Q: How does a nanobody grip a helical surface where acidic and basic side chains crowd around a few hydrophobic ones? That is the problem posed by this Clostridium protein, which contains a TipAS antibiotic-recognition domain.

The target: MKGDEVFTLFDKLYIEAYKKEHGKEVEKIYKNNIYKEIYKNVSKYTKQDWQNLKERLNYIYEDMIVLMDRDPGSVSVQALVEELRKYYSDSFYKCDLIMFRALGRLYIEDKSFREKINHKKDGLAEFLSEAIEIYCDIHENRL

The starting nanobody: QVQLQESGGGLVQPGGSLRLSCAASGTDLSINAVGWYRQAPGKERELVASIISGDVTIYAESVEGRFTISRDNVKNTLYLQMNSLKPEDTAMYYCRDNSRVSWGQGTQVTVSS

Folding the sequences together gives this model.
Amino acid sequence: MKGDEVFTLFDKLYIEAYKKEHGKEVEKIYKNNIYKEIYKNVSKYTKQDWQNLKERLNYIYEDMIVLMDRDPGSVSVQALVEELRKYYSDSFYKCDLIMFRALGRLYIEDKSFREKINHKKDGLAEFLSEAIEIYCDIHENRL
Amino acid sequence: QVQLQESGGGLVQPGGSLRLSCAASGTDLSINAVGWYRQAPGKERELVASIISGDVTIYAESVEGRFTISRDNVKNTLYLQMNSLKPEDTAMYYCRDNSRVSWGQGTQVTVSS
Repeated sequence: MKGDEVFTLFDKLYIEAYKKEHGKEVEKIYKNNIYKEIYKNVSKYTKQDWQNLKERLNYIYEDMIVLMDRDPGSVSVQALVEELRKYYSDSFYKCDLIMFRALGRLYIEDKSFREKINHKKDGLAEFLSEAIEIYCDIHENRL
Repeated sequence: QVQLQESGGGLVQPGGSLRLSCAASGTDLSINAVGWYRQAPGKERELVASIISGDVTIYAESVEGRFTISRDNVKNTLYLQMNSLKPEDTAMYYCRDNSRVSWGQGTQVTVSS
């Protein structure tokens, strides 16, 4: 994964998160601030850092594959979903619930992304999407 | 350089116990997601147990209630306490630092009467 791929992912997430929004000027300012945060983080990464980031994500997916036969709302699955959210927040940009829910929907609504994920294990994209929706529902109800 | 060294495997009878250790250098196991995996001959490597966000532990269904994962942050060491061992637990056991690209070389556990 390279810096350009992160910006491409963020563009897709932003579109998914705000596809029904009306106030475009406020949204442009918000998008630019997140872009600046992503740039600050990724501009410091070495080739080894990018390798480590790629493999950390792959390990999260491998563990999720092990848990795919469980309830997507179970404690173990939801803890791993939290690990996925922390991966993005630690590495690239503040992954709030709006952006994280968009990620979950992107797994199934973007053909290229869905095919890449399901290549690892059939049904993984659908499982992740459901688990992330549950995660976001739980945490939004606490607000 | 991350190095992981497993130890504590061996031959035991069914119903026996073993404690596996994984000593780490070049990484901090206290802040990373970490886990034990195993591979039996002719099978794919599988999750046994892991420690992730909020110190939540995950166990494979086949070992839940019998195995306990823990870590000693002072010694930077990951443990797997294995009780009530069964022949189907026979495998090479590996520790992994899930935040780094690192596997150990493994320690063999053989459960045989």

A: It needs to cover the hydrophobic groups while accommodating the charges. None of these binders has been made or tested; structures and outcomes alike are computed. Numbering is sequential along each chain, not by antibody convention. Each mutant replaces binder residues in the working design, the best so far, and is compared with it.

Q: Would Ser53Tyr, in CDR2, hurt the binder's grip?

A: Yes, it is predicted to weaken binding. Ser53 hydrogen-bonds to the target's Glu83 and Lys86, and the mutant has no reliable pose. A ring probably cannot reproduce those short-range bonds.

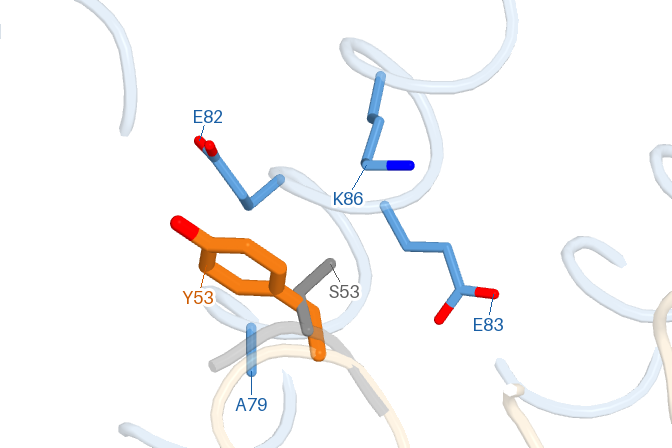
Ser53Tyr near the target's Glu83 and Lys86, with the old side chain gray, the new one orange and target residues blue. Dashes in these pictures mark polar contacts in a single prediction; the text counts only contacts that most of the models share.

Q: Does Ser53Gly with Asp97Ala, in CDR3, hurt binding?

A: Yes, predicted binding suffers. Glycine removes the hydroxyl, while Asp97 only grazes the target's Tyr59. No clear pose emerges, and either replacement could be responsible.

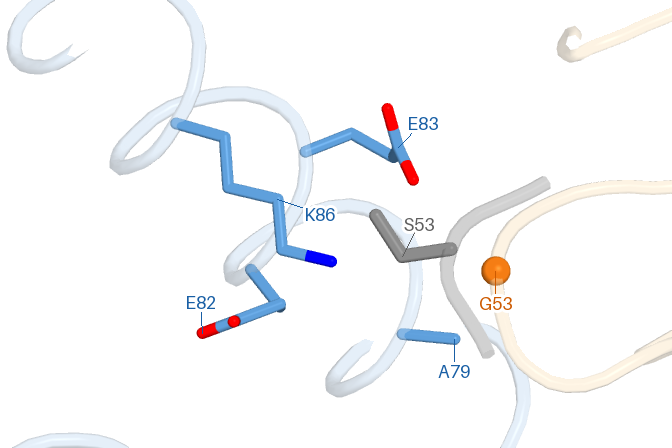
Ser53Gly near the target's Glu83 and Lys86.

Q: Does the Arg100Gln mutant, in CDR3, hold on as well as before?

A: Yes, about as well in the prediction. Arginine brushes the target's Tyr59 and glutamine its Glu55, so the position seems peripheral. The binder's Arg96 swaps its salt bridge from Asp63 to Glu55. The working design stays.

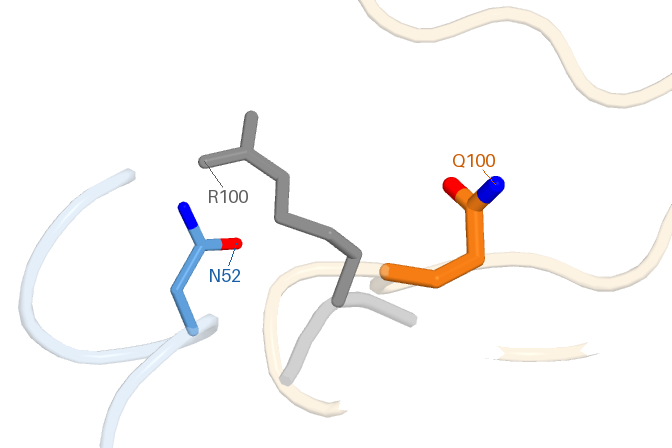
Arg100Gln near the target's Asn52.

Q: Would Arg96Glu, in CDR3, loosen the grip?

A: Yes, weaker binding is expected. Arg96 lies against the target's Tyr59 and pairs with its Asp63. Glutamate would bring negative charge to an acidic patch, which may explain why no dependable pose appears.

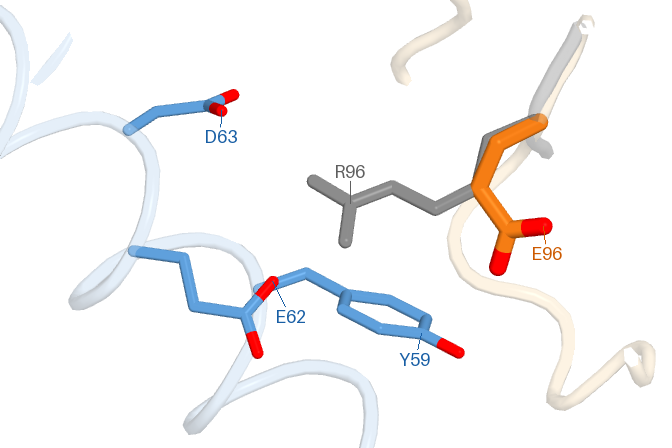
Arg96Glu laid onto the earlier pose, near the target's Tyr59, Glu62 and Asp63.

Q: Does Val56Gln, in CDR2, hurt binding?

A: No, computed binding is essentially unchanged. Valine touches the target's Ala79, and glutamine reaches Val75 too. Packing grows elsewhere, but the binder's Tyr37 and Arg96 lose their bonds to Asp63, perhaps offsetting it. Valine stays.

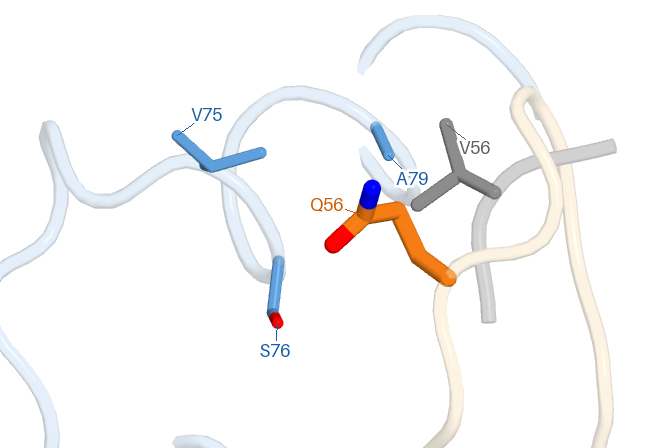
Val56Gln near the target's Val75, Ser76 and Ala79.

Q: With Ser50Asp, in CDR2, does the binder hold on as well?

A: Yes, and it is predicted to hold better. Serine hardly meets the target's Asp63; aspartate puts a like charge beside it, and the binder's Tyr37 and Arg96 lose their bonds there. CDR2 gains packing on the target's Ser76, Glu82 and Glu83, but the contacts do not clearly explain the improvement. Asp50 joins the working design.

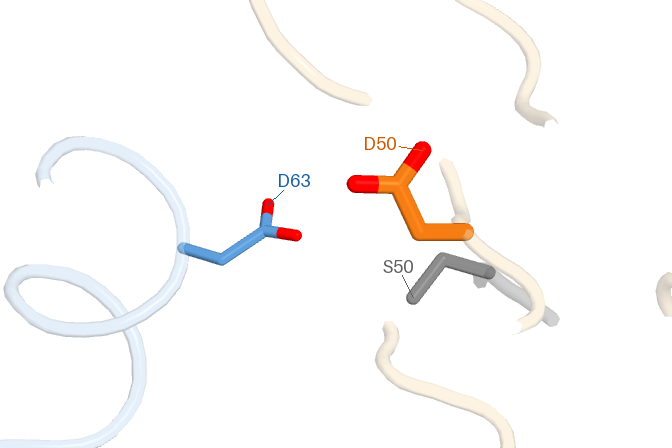
Ser50Asp beside the target's Asp63.

Q: Would Ile52Tyr with Ile58Leu, both in CDR2, hurt the grip?

A: No, modelled binding holds steady. Tyrosine keeps isoleucine's contacts with the target's Ala79, Leu80 and Glu83 and adds a hydrogen bond to Asp63. Leucine adds Val66 to contacts with Asp63 and Leu67. However, the binder's Ser53 loses its bonds to Glu83, possibly cancelling the gains. Neither replacement is kept.

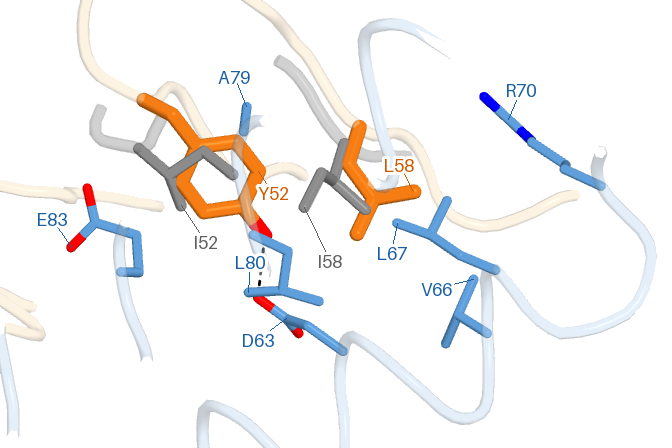
Ile52Tyr and Ile58Leu near the target's Asp63, Val66, Leu67, Ala79, Leu80 and Glu83.

Q: Does Asp50Trp hurt binding?

A: Yes, badly, in the prediction. The like charge beside the target's Asp63 goes, but no convincing pose remains. The indole ring is probably too bulky here.

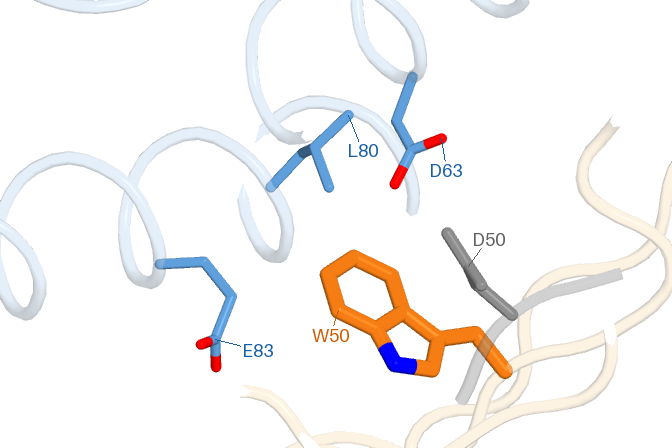
Asp50Trp near the target's Asp63, Leu80 and Glu83.

Q: Does the mutant with Ile52Trp and Ser99Glu, in CDR3, still hold on as well?

A: No, it is expected to hold far less well. Ile52 rests on the target's Ala79, Leu80 and Glu83, while Ser99 skims Arg56. Tryptophan may crowd the interface, but with two replacements and no settled pose the cause is uncertain.

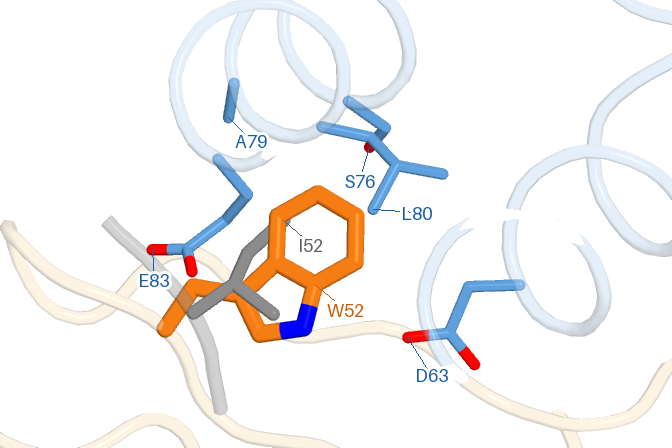
Ile52Trp laid onto the earlier pose, near the target's Ala79, Leu80 and Glu83.

Q: Would Ile58Thr weaken the grip?

A: Yes, sharply, as computed. Ile58 sits against the target's Asp63 and Leu67, and the mutant's placement is unreliable. Threonine, shorter and more polar, presumably covers that leucine poorly.

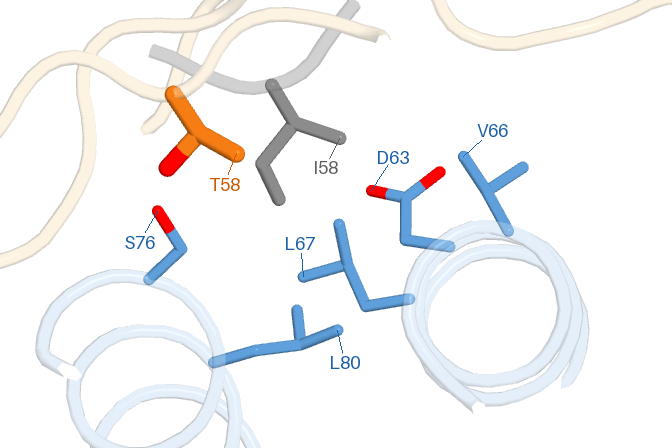
Ile58Thr near the target's Asp63, Val66 and Leu67.

Q: Does Ser99Ile hurt binding?

A: No, it is predicted to help. Where serine only skims the target's Arg56, isoleucine packs against it, probably using the hydrocarbon stretch of that charged side chain. The binder's Arg96 also gains a salt bridge to Glu55. Ile99 is carried forward.

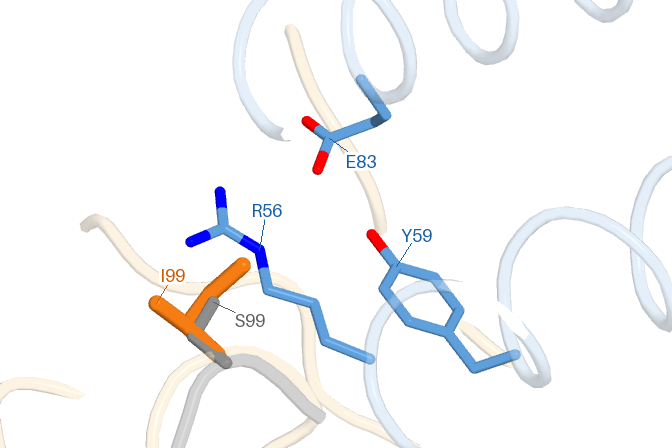
Ser99Ile near the target's Arg56 and Tyr59.

Q: With Asp50Leu and Ile52Val, does the binder hold on as well?

A: Yes, and even better in the model. Leu50 lightly touches the target's Asp63 and Leu80 without aspartate's like charge. Val52 keeps Ala79 and Glu83 but gives up Leu80. The pose shifts: in the binder's framework, Tyr37 regains its hydrogen bond to Asp63 and Leu47 meets Val66. Relief of repulsion is plausible, though neither replacement can be credited alone. Both enter the working design.

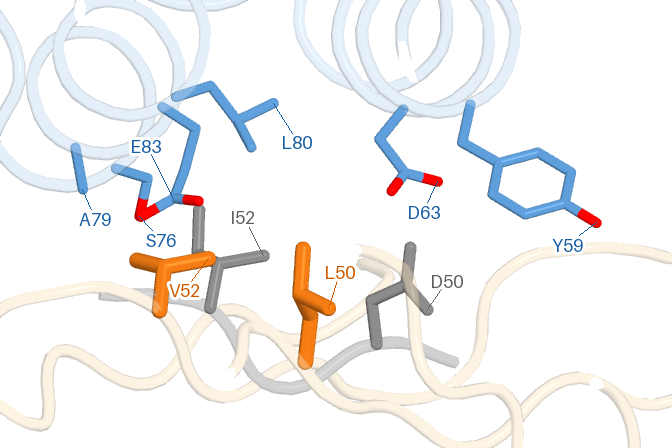
Ile52Val and Asp50Leu near the target's Asp63, Ala79, Leu80 and Glu83.

Q: Would Ile31Tyr, in CDR1, with Asn98Asp, in CDR3, hurt the grip?

A: Yes, a large loss is predicted. Ile31 has no steady contact, whereas Asn98 lies on the target's Tyr59 and hydrogen-bonds to Asp63. No trustworthy pose results. Turning that amide into an acid is the likelier cause, but it is not isolated.

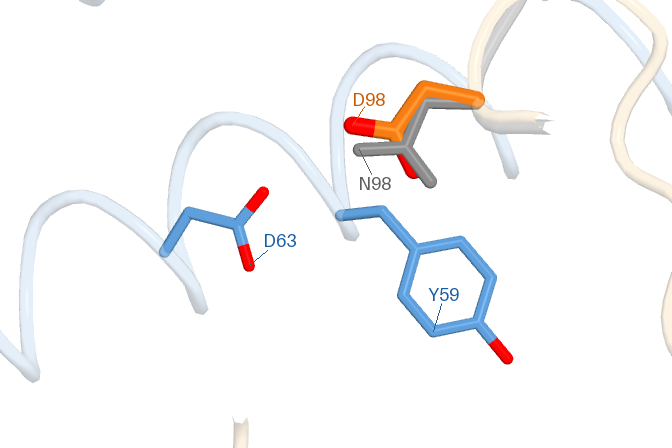
Asn98Asp near the target's Tyr59 and Asp63.

Q: Does Ile58Tyr hurt binding?

A: Yes, computed binding falls steeply. Ile58 now nestles against the target's Leu67 and Ser76, and the mutant finds no clear pose. The ring may simply not fit.

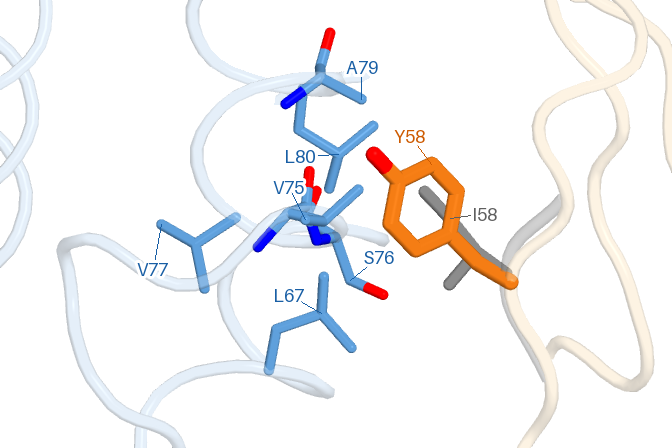
Ile58Tyr laid onto the earlier pose, near the target's Leu67, Ser76 and Leu80.

Q: Does Ile58Leu alone hold on as well as before?

A: No, it is predicted to hold less well. Leucine keeps the target's Ser76 and reaches Leu80 but leaves Leu67, a contact it retains in the earlier pairing with Tyr52. Branching seems to matter in this setting.

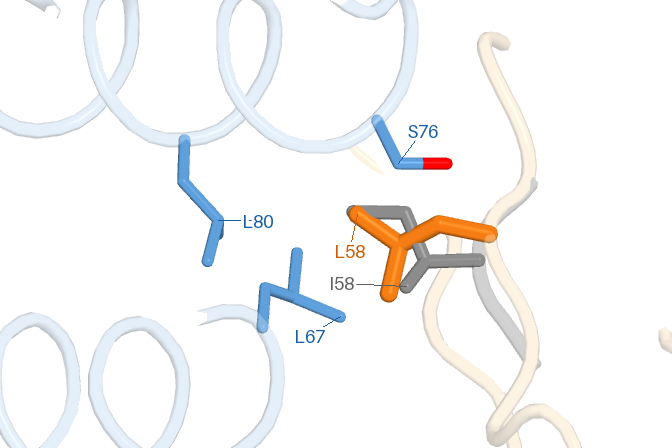
Ile58Leu near the target's Leu67, Ser76 and Leu80.

Q: Would Arg96Phe hurt the grip?

A: Yes, severely, by prediction. Arg96 now bridges the target's Glu62 and Asp63 while resting on Tyr59. Phenylalanine might offer packing but no charge, and the pose becomes uncertain. Together with the glutamate result, this suggests the positive charge matters.

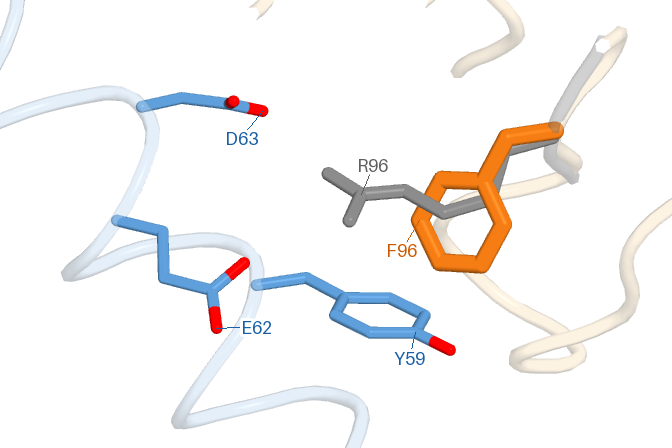
Arg96Phe laid onto the earlier pose, near the target's Tyr59, Glu62 and Asp63.

Q: Does Leu50Ser with Val101Gly, in CDR3, hurt binding?

A: Yes, modelled binding weakens. Val101 packs against the target's Asn52, Glu55, Arg56 and Tyr59, whereas glycine only grazes Glu55. Ser50 still brushes Asp63 but not Leu80, and the binder's Arg96 loses its bridge to Glu62. Lost valine packing is a reasonable suspect, though both replacements may contribute.

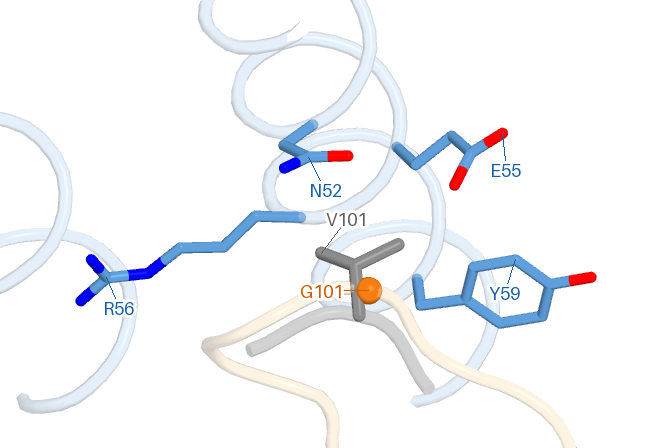
Val101Gly near the target's Asn52, Glu55, Arg56 and Tyr59.

Q: Which design comes out best overall?

A: The one carrying Ser50Leu, Ile52Val and Ser99Ile. It is predicted to bind far better than the start, with a confidently modelled interface.

Its sequence: QVQLQESGGGLVQPGGSLRLSCAASGTDLSINAVGWYRQAPGKERELVALIVSGDVTIYAESVEGRFTISRDNVKNTLYLQMNSLKPEDTAMYYCRDNIRVSWGQGTQVTVSS

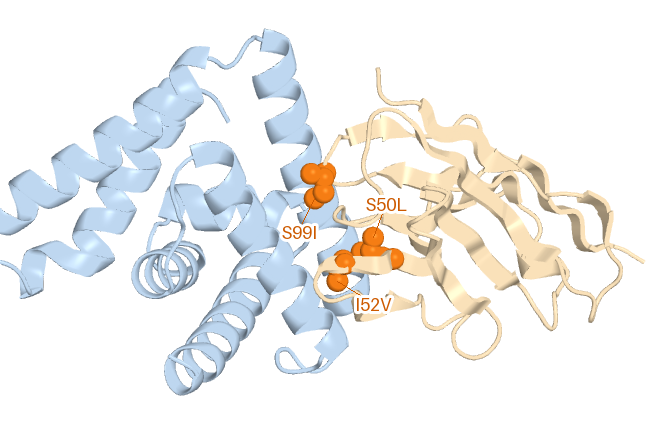
The final complex, with the target pale blue, the binder pale orange and side chains that differ from the start as orange spheres.

Q: What does this target want from a binder?

A: The predictions favor aliphatic packing around well-placed polar bonds. In the binder's CDR2, that means Ile58 against the target's Leu67, Leu50 and Val52 as a pair, and a small hydroxyl, Ser53, for Glu83 and Lys86. In CDR3, they favor positive Arg96 at the target's Glu62 and Asp63, neutral Asn98 bonding to Asp63, Ile99 on Arg56, and Val101 on the neighboring helix surface. The binder's framework contributes too, with Tyr37 bonding to Asp63, Leu47 on Val66 and Trp103 bonding to the target's Tyr59.

Binder positions 56 and 100 tolerate glutamine. The predictions disfavor tryptophan at 50, tyrosine at 53, threonine, tyrosine or a lone leucine swap at 58, and loss of the positive charge at 96. Tryptophan at 52, aspartate at 98 and glycine at 53 or 101 also look risky, although each appears only alongside another replacement.